An arginine on one of the target's strands, flanked by lysines and lying near a patch of isoleucines, is the landmark of this binding site. The target is [ribosomal protein bS18]-alanine N-acetyltransferase from Actinomycetota, and the binder is a nanobody. Every structure and every change in binding described here is computed from modelled interfaces rather than measured.

Target sequence: MIKNISVCNLKMAKELEEIENEIFTTAWPSETIKQKINNKEFKYWVYKKNDKLVAYLGVQFINDFIEILGIGVIKEYRKNGIAGELMNELLDFFNKSSYLKIILEVRESNDTAKNLYTKLGFNKISKRKNYYKNEDADIYLKEKVYV

Starting nanobody, numbered sequentially along the chain: EVQLVESGGGLVQPGGSLRLSCAASGFDFEYTDMYWVRQAPGKGLEWVATIYSYLGITYYVDSVKGRFTISRDNAKKSLYLQMNSLRAEDTAVYYCARPDPGDGRPGFPPYGPDYRGQGTLVTVSS

That arginine is the target's Arg128. The nanobody's CDR1 lies against it and the flanking lysines, CDR2 covers the neighboring hydrophobic strands, and CDR3 reaches the target's Glu20, Trp28 and Tyr131.

The first step is Tyr31Gln in CDR1, where the tyrosine rests against the target's Lys127 and Lys129. Predicted binding is about the same, so the starting design stays. Glutamine keeps only the Lys129 contact, which suggests that an aromatic ring is dispensable here.

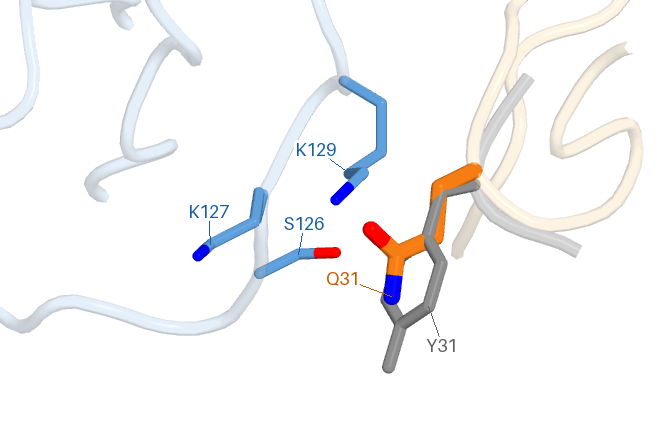
Tyr31Gln, with the old side chain in gray, the new one in orange, and the target's Ser126, Lys127 and Lys129 in blue. These views use one predicted model apiece and draw its polar contacts as dashes; the text counts only contacts that most of the models share.

Next comes Tyr54Gln+Gly102Tyr. In CDR2, Tyr54 sits among the target's Ile103, Ile125, Ser126 and Ile139 and hydrogen-bonds to Arg128, while Gly102 in CDR3 grazes the target loop around Tyr131. The variant is expected to be a far weaker binder. It cannot be placed reliably, so lost hydrophobic packing and crowding at the glycine are only possible explanations.

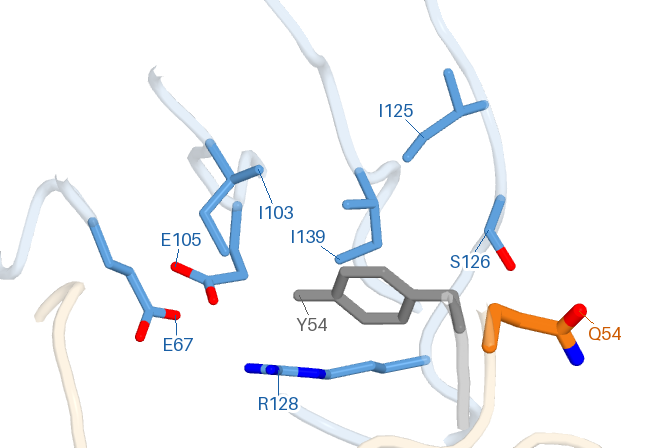
Tyr54Gln, laid onto the earlier pose, near the target's Ile103, Ile125, Arg128 and Ile139.

Tyr54Phe removes just the hydroxyl from that same ring between the target's isoleucines and Arg128. The edit is computed to be favorable, giving a new best design so far. The hydrogen bond goes, the isoleucine contacts remain, and the binder's Asp103 gains hydrogen bonds to the target's Thr25. A wholly nonpolar ring probably suits this greasy patch better.

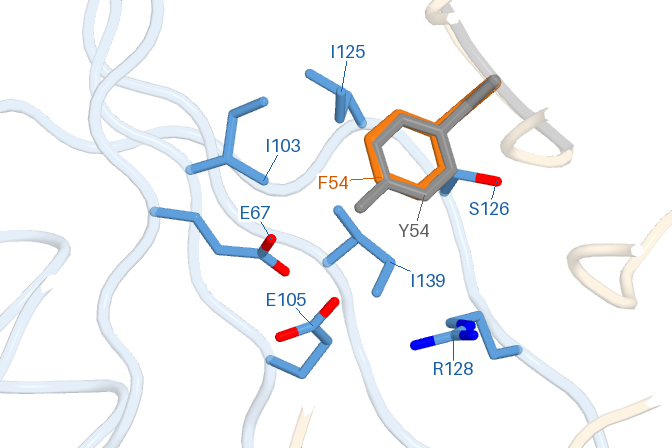
Tyr54Phe among the target's Ile103, Ile125, Ser126, Arg128 and Ile139.

Asp103Gly+Asp114Phe replaces two CDR3 acids. Asp103 touches the target's Phe24 and hydrogen-bonds to Thr25 and Thr26, whereas Asp114 has no lasting target contact. Predicted binding is stronger, and both edits are carried forward. Neither new residue makes much contact, but backbone hydrogen bonds rearrange: some vanish, while the binder's Gly102, Arg105 and Phe108 gain bonds to the target's Asn130, Tyr131 and Lys36, respectively. Added flexibility or reduced negative charge may let the loop settle differently, though neither edit can be credited alone.

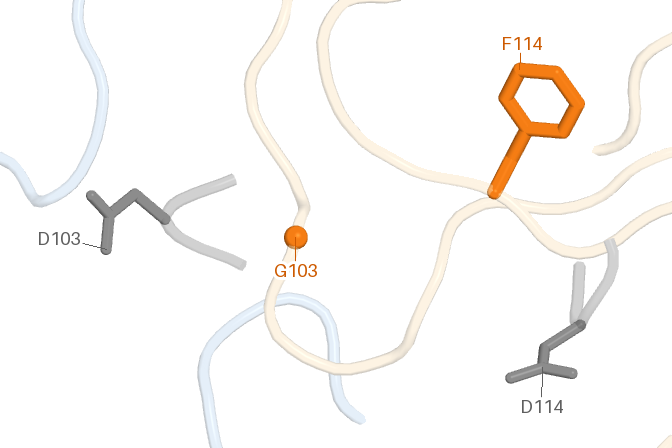
Asp103Gly+Asp114Phe, with the old binder laid onto the new pose.

Back in CDR1, Asp33Thr replaces an aspartate that forms a salt bridge with the target's Arg128. This design is predicted to bind much more weakly. No dependable binding geometry emerges, plausibly because neutral threonine cannot balance the arginine's charge.

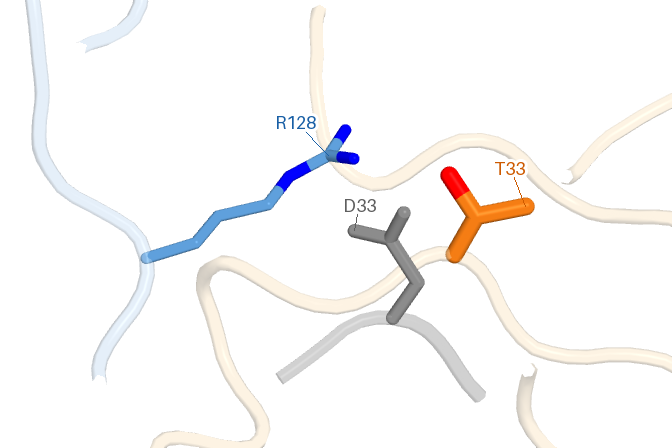
Asp33Thr beside the target's Arg128.

Ser53Trp changes a CDR2 serine that only brushes the target's Lys127. It is computed to be strongly unfavorable. The nanobody's placement becomes uncertain, perhaps because there is too little room for an indole ring.

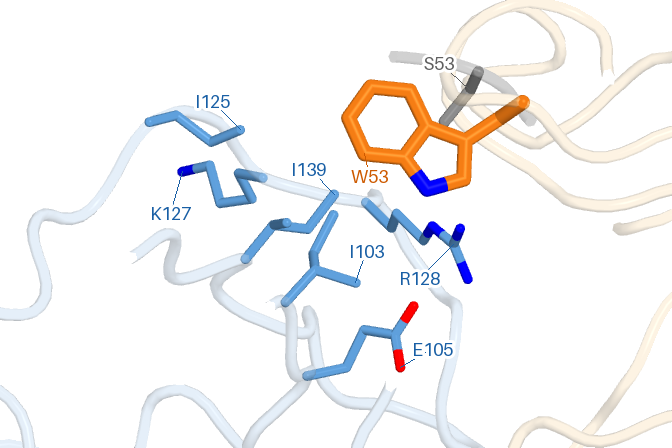
Ser53Trp near the target's Ile125, Lys127 and Arg128.

Asp33Trp+Tyr52Asp alters both the salt-bridging aspartate and Tyr52, which lies against the target's Arg128 and hydrogen-bonds to Glu67. Predicted binding is far weaker, and there is no trustworthy pose to inspect. The pair removes the arginine's existing charge partner and may also put an acid beside the target's glutamate.

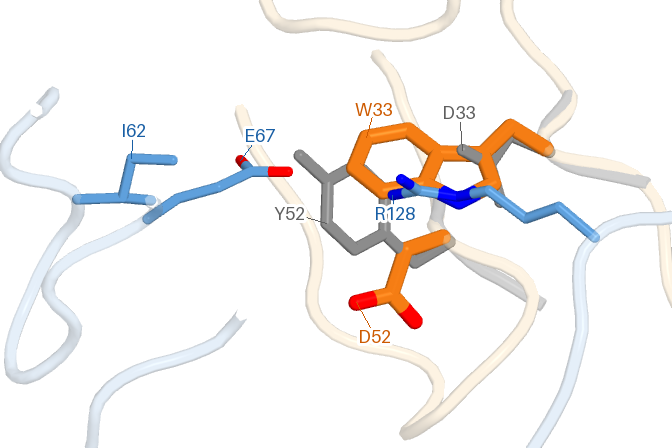
Asp33Trp+Tyr52Asp, laid onto the earlier pose, with the target's Ile62, Glu67 and Arg128.

In CDR3, Pro109Tyr replaces a proline that skims the target's Trp28 and Lys36. Predicted binding hardly changes, and the edit is not kept. Tyrosine only grazes the target's Tyr131, and the binder's Phe108 loses its contacts with the target's Lys36 and Gln60. New packing between the binder's Leu55 and the target's Phe65 may offset that loss.

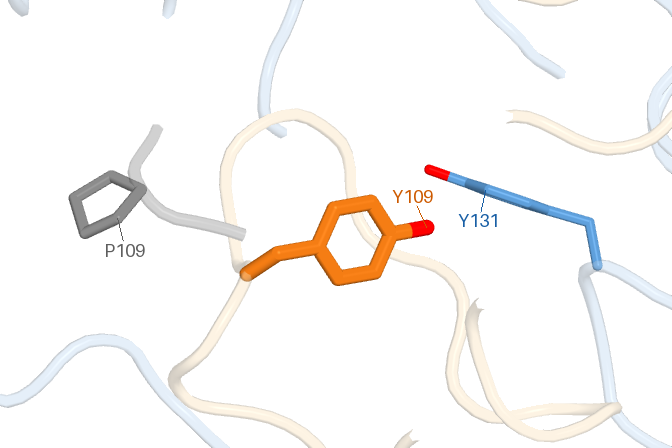
Pro109Tyr near the target's Tyr131, with the old binder laid onto the new pose.

Tyr52Arg puts a positive charge where the tyrosine meets the target's Glu67 and Arg128. The result is expected to be a much weaker binder. The new arginine forms salt bridges with the target's Glu67 and Glu105, but it also sits close to Arg128, and the binder's Phe54 loses some packing. Repulsion and the missing ring likely outweigh the bridges, so a new charge should be judged against all its neighbors.

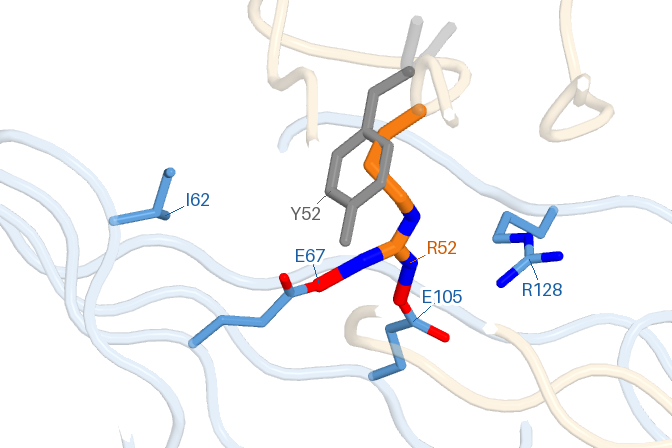
Tyr52Arg among the target's Ile62, Glu67, Glu105 and Arg128.

The following step, Leu55Ser, changes a CDR2 leucine that leans on the target's Ile125. Predicted binding is much weaker. Serine makes no stable target contact, probably being too short and polar for this hydrophobic surface.

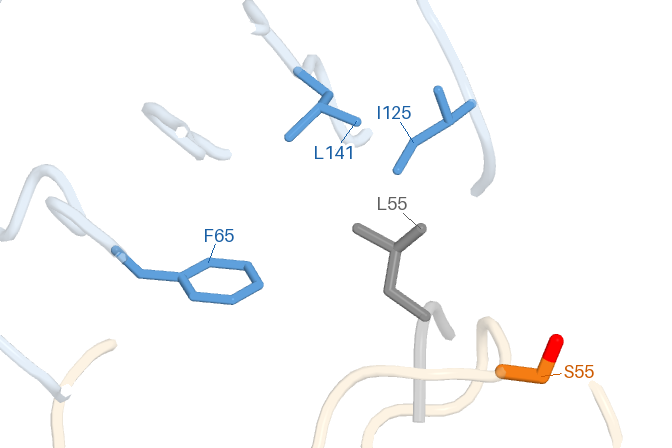
Leu55Ser with the target's Phe65, Ile125 and Leu141.

Leu55Thr+Tyr59Asn edits the same leucine along with Tyr59, which touches the target's Ile62 and hydrogen-bonds to Glu67. Together they are computed to be highly unfavorable. The modelled complex is too uncertain to read, but both replacements are smaller and more polar, so lost hydrophobic contact is a reasonable guess.

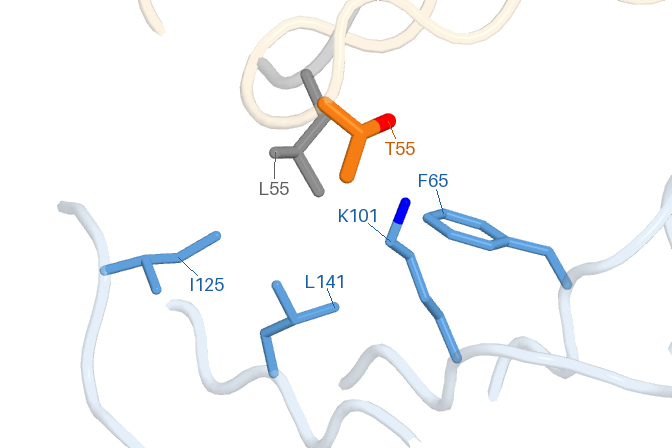
Leu55Thr near the target's Phe65, Ile125 and Leu141.

Tyr59Ile+Phe108Met pairs another edit of that tyrosine with one in CDR3, where Phe108 contacts the target's Gln60 and Ile62 and bonds through its backbone to Lys36 and Gln60. The variant is predicted to bind more tightly and becomes the best design so far. Both new side chains touch Ile62, and the backbone bond to Gln60 survives, though position 59 no longer bonds to Glu67. The binder's Thr58 and Arg105 regain contacts with the target's Asn63 and Trp28, respectively. Aliphatic side chains may fit around Ile62 better than rings, but the edits' contributions cannot be separated.

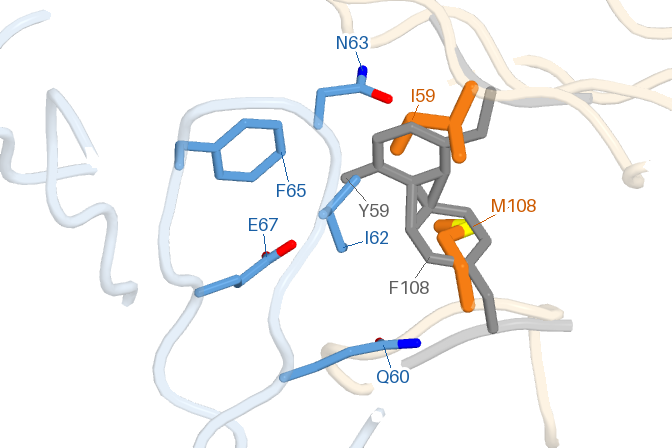
Tyr59Ile+Phe108Met with the target's Gln60, Ile62, Asn63 and Glu67.

Thr58Leu+Pro109Leu changes the threonine whose backbone bonds to the target's Asn63 and the proline near its Trp28 and Lys36. This pair is predicted to bind more weakly. The Asn63 bond disappears, as does the bond from the binder's Met108 to the target's Gln60, suggesting that one or both edits shift the backbone.

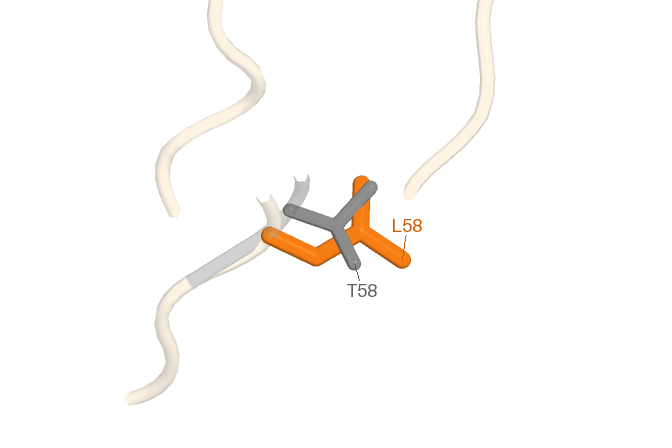
Thr58Leu in the nanobody's CDR2.

Leu55Trp enlarges the leucine, which now touches the target's Ile125 and Leu141. The edit is computed to be unfavorable. Tryptophan reaches the same partners, while the binder's Phe54 loses contact with the target's Arg128, so the extra bulk may simply disturb its neighbor.

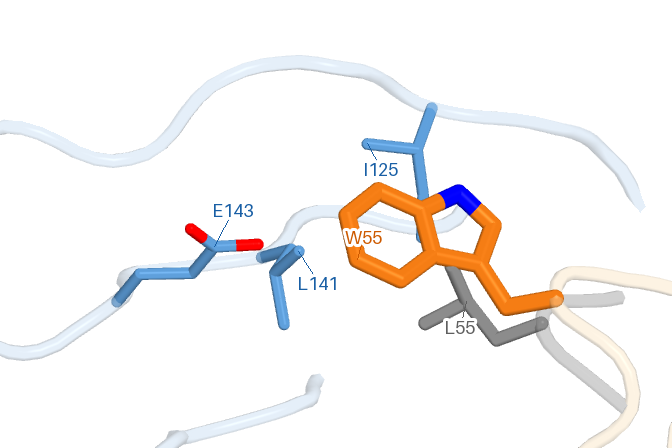
Leu55Trp beside the target's Ile125, Leu141 and Glu143.

In Tyr52Val+Gly102Asp, the tyrosine being replaced rests on the target's Phe65 and bonds to Glu67, and the glycine pairs backbone to backbone with the target's Asn130. A far weaker binder is expected. No reliable arrangement is found, but valine cannot supply the tyrosine's hydrogen bond, and aspartate may not suit a loop shaped around glycine.

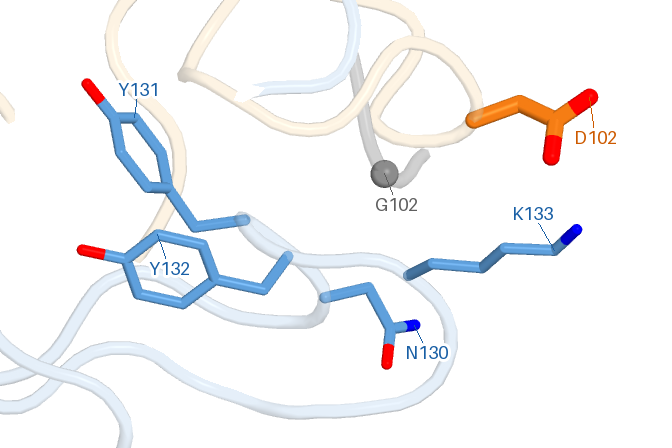
Gly102Asp, laid onto the earlier pose, beside the target's Asn130, Tyr131, Tyr132 and Lys133.

Phe54Ser+Leu55His replaces the ring lying on the target's isoleucine patch and the leucine against its Ile125 and Leu141. Predicted binding is far weaker. Serine retains only the target's Ile139, and histidine moves to its Phe65 and Ile103. Poorer coverage of the hydrophobic surface is the likely cause.

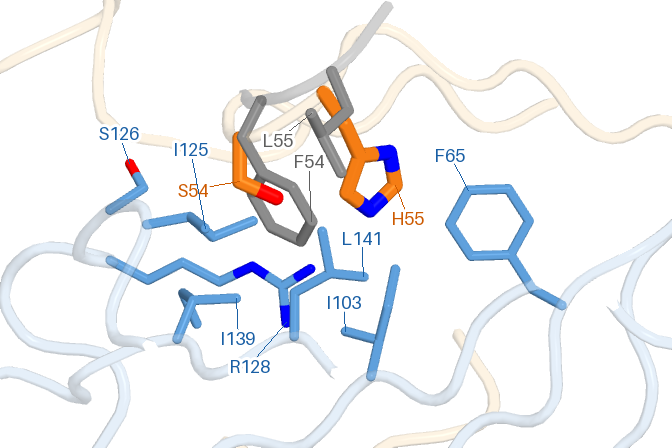
Phe54Ser+Leu55His with the target's Phe65, Ile103, Ile125, Ile139 and Leu141.

The best design overall carries Tyr54Phe+Tyr59Ile+Asp103Gly+Phe108Met+Asp114Phe. It is predicted to bind far more tightly than the starting nanobody, and its interface is modelled with confidence.

Final sequence: EVQLVESGGGLVQPGGSLRLSCAASGFDFEYTDMYWVRQAPGKGLEWVATIYSFLGITIYVDSVKGRFTISRDNAKKSLYLQMNSLRAEDTAVYYCARPDPGGGRPGMPPYGPFYRGQGTLVTVSS

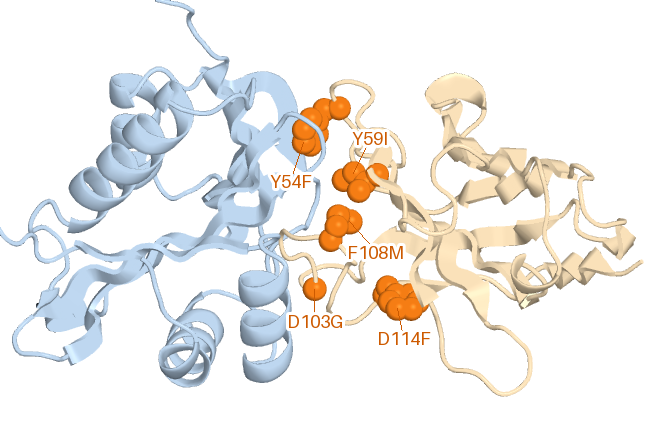
The whole final complex, with the target in pale blue, the binder in pale orange and the changed side chains as orange spheres.

Against this target, the predictions favor an acid at binder position 33 to pair with the target's Arg128, and a tyrosine at 52 to hydrogen-bond to its Glu67. Over the hydrophobic strands they favor a nonpolar ring at binder position 54, a medium-sized hydrophobe such as leucine at 55 and, as a pair, aliphatic side chains at 59 and 108. In the favored CDR3, Gly102 and Gly104 bond to the backbone of the target's Asn130 and Tyr131, the binder's unedited Arg105 pairs with the target's Glu20, and glycine and phenylalanine together replace the acids at 103 and 114. Binder positions 31 and 109 each tolerate the one edit tried alone there. The predictions argue against removing the acid at 33, placing a positive charge at 52, adding tryptophan's bulk at 53 or 55, and putting small polar side chains over the hydrophobic patch.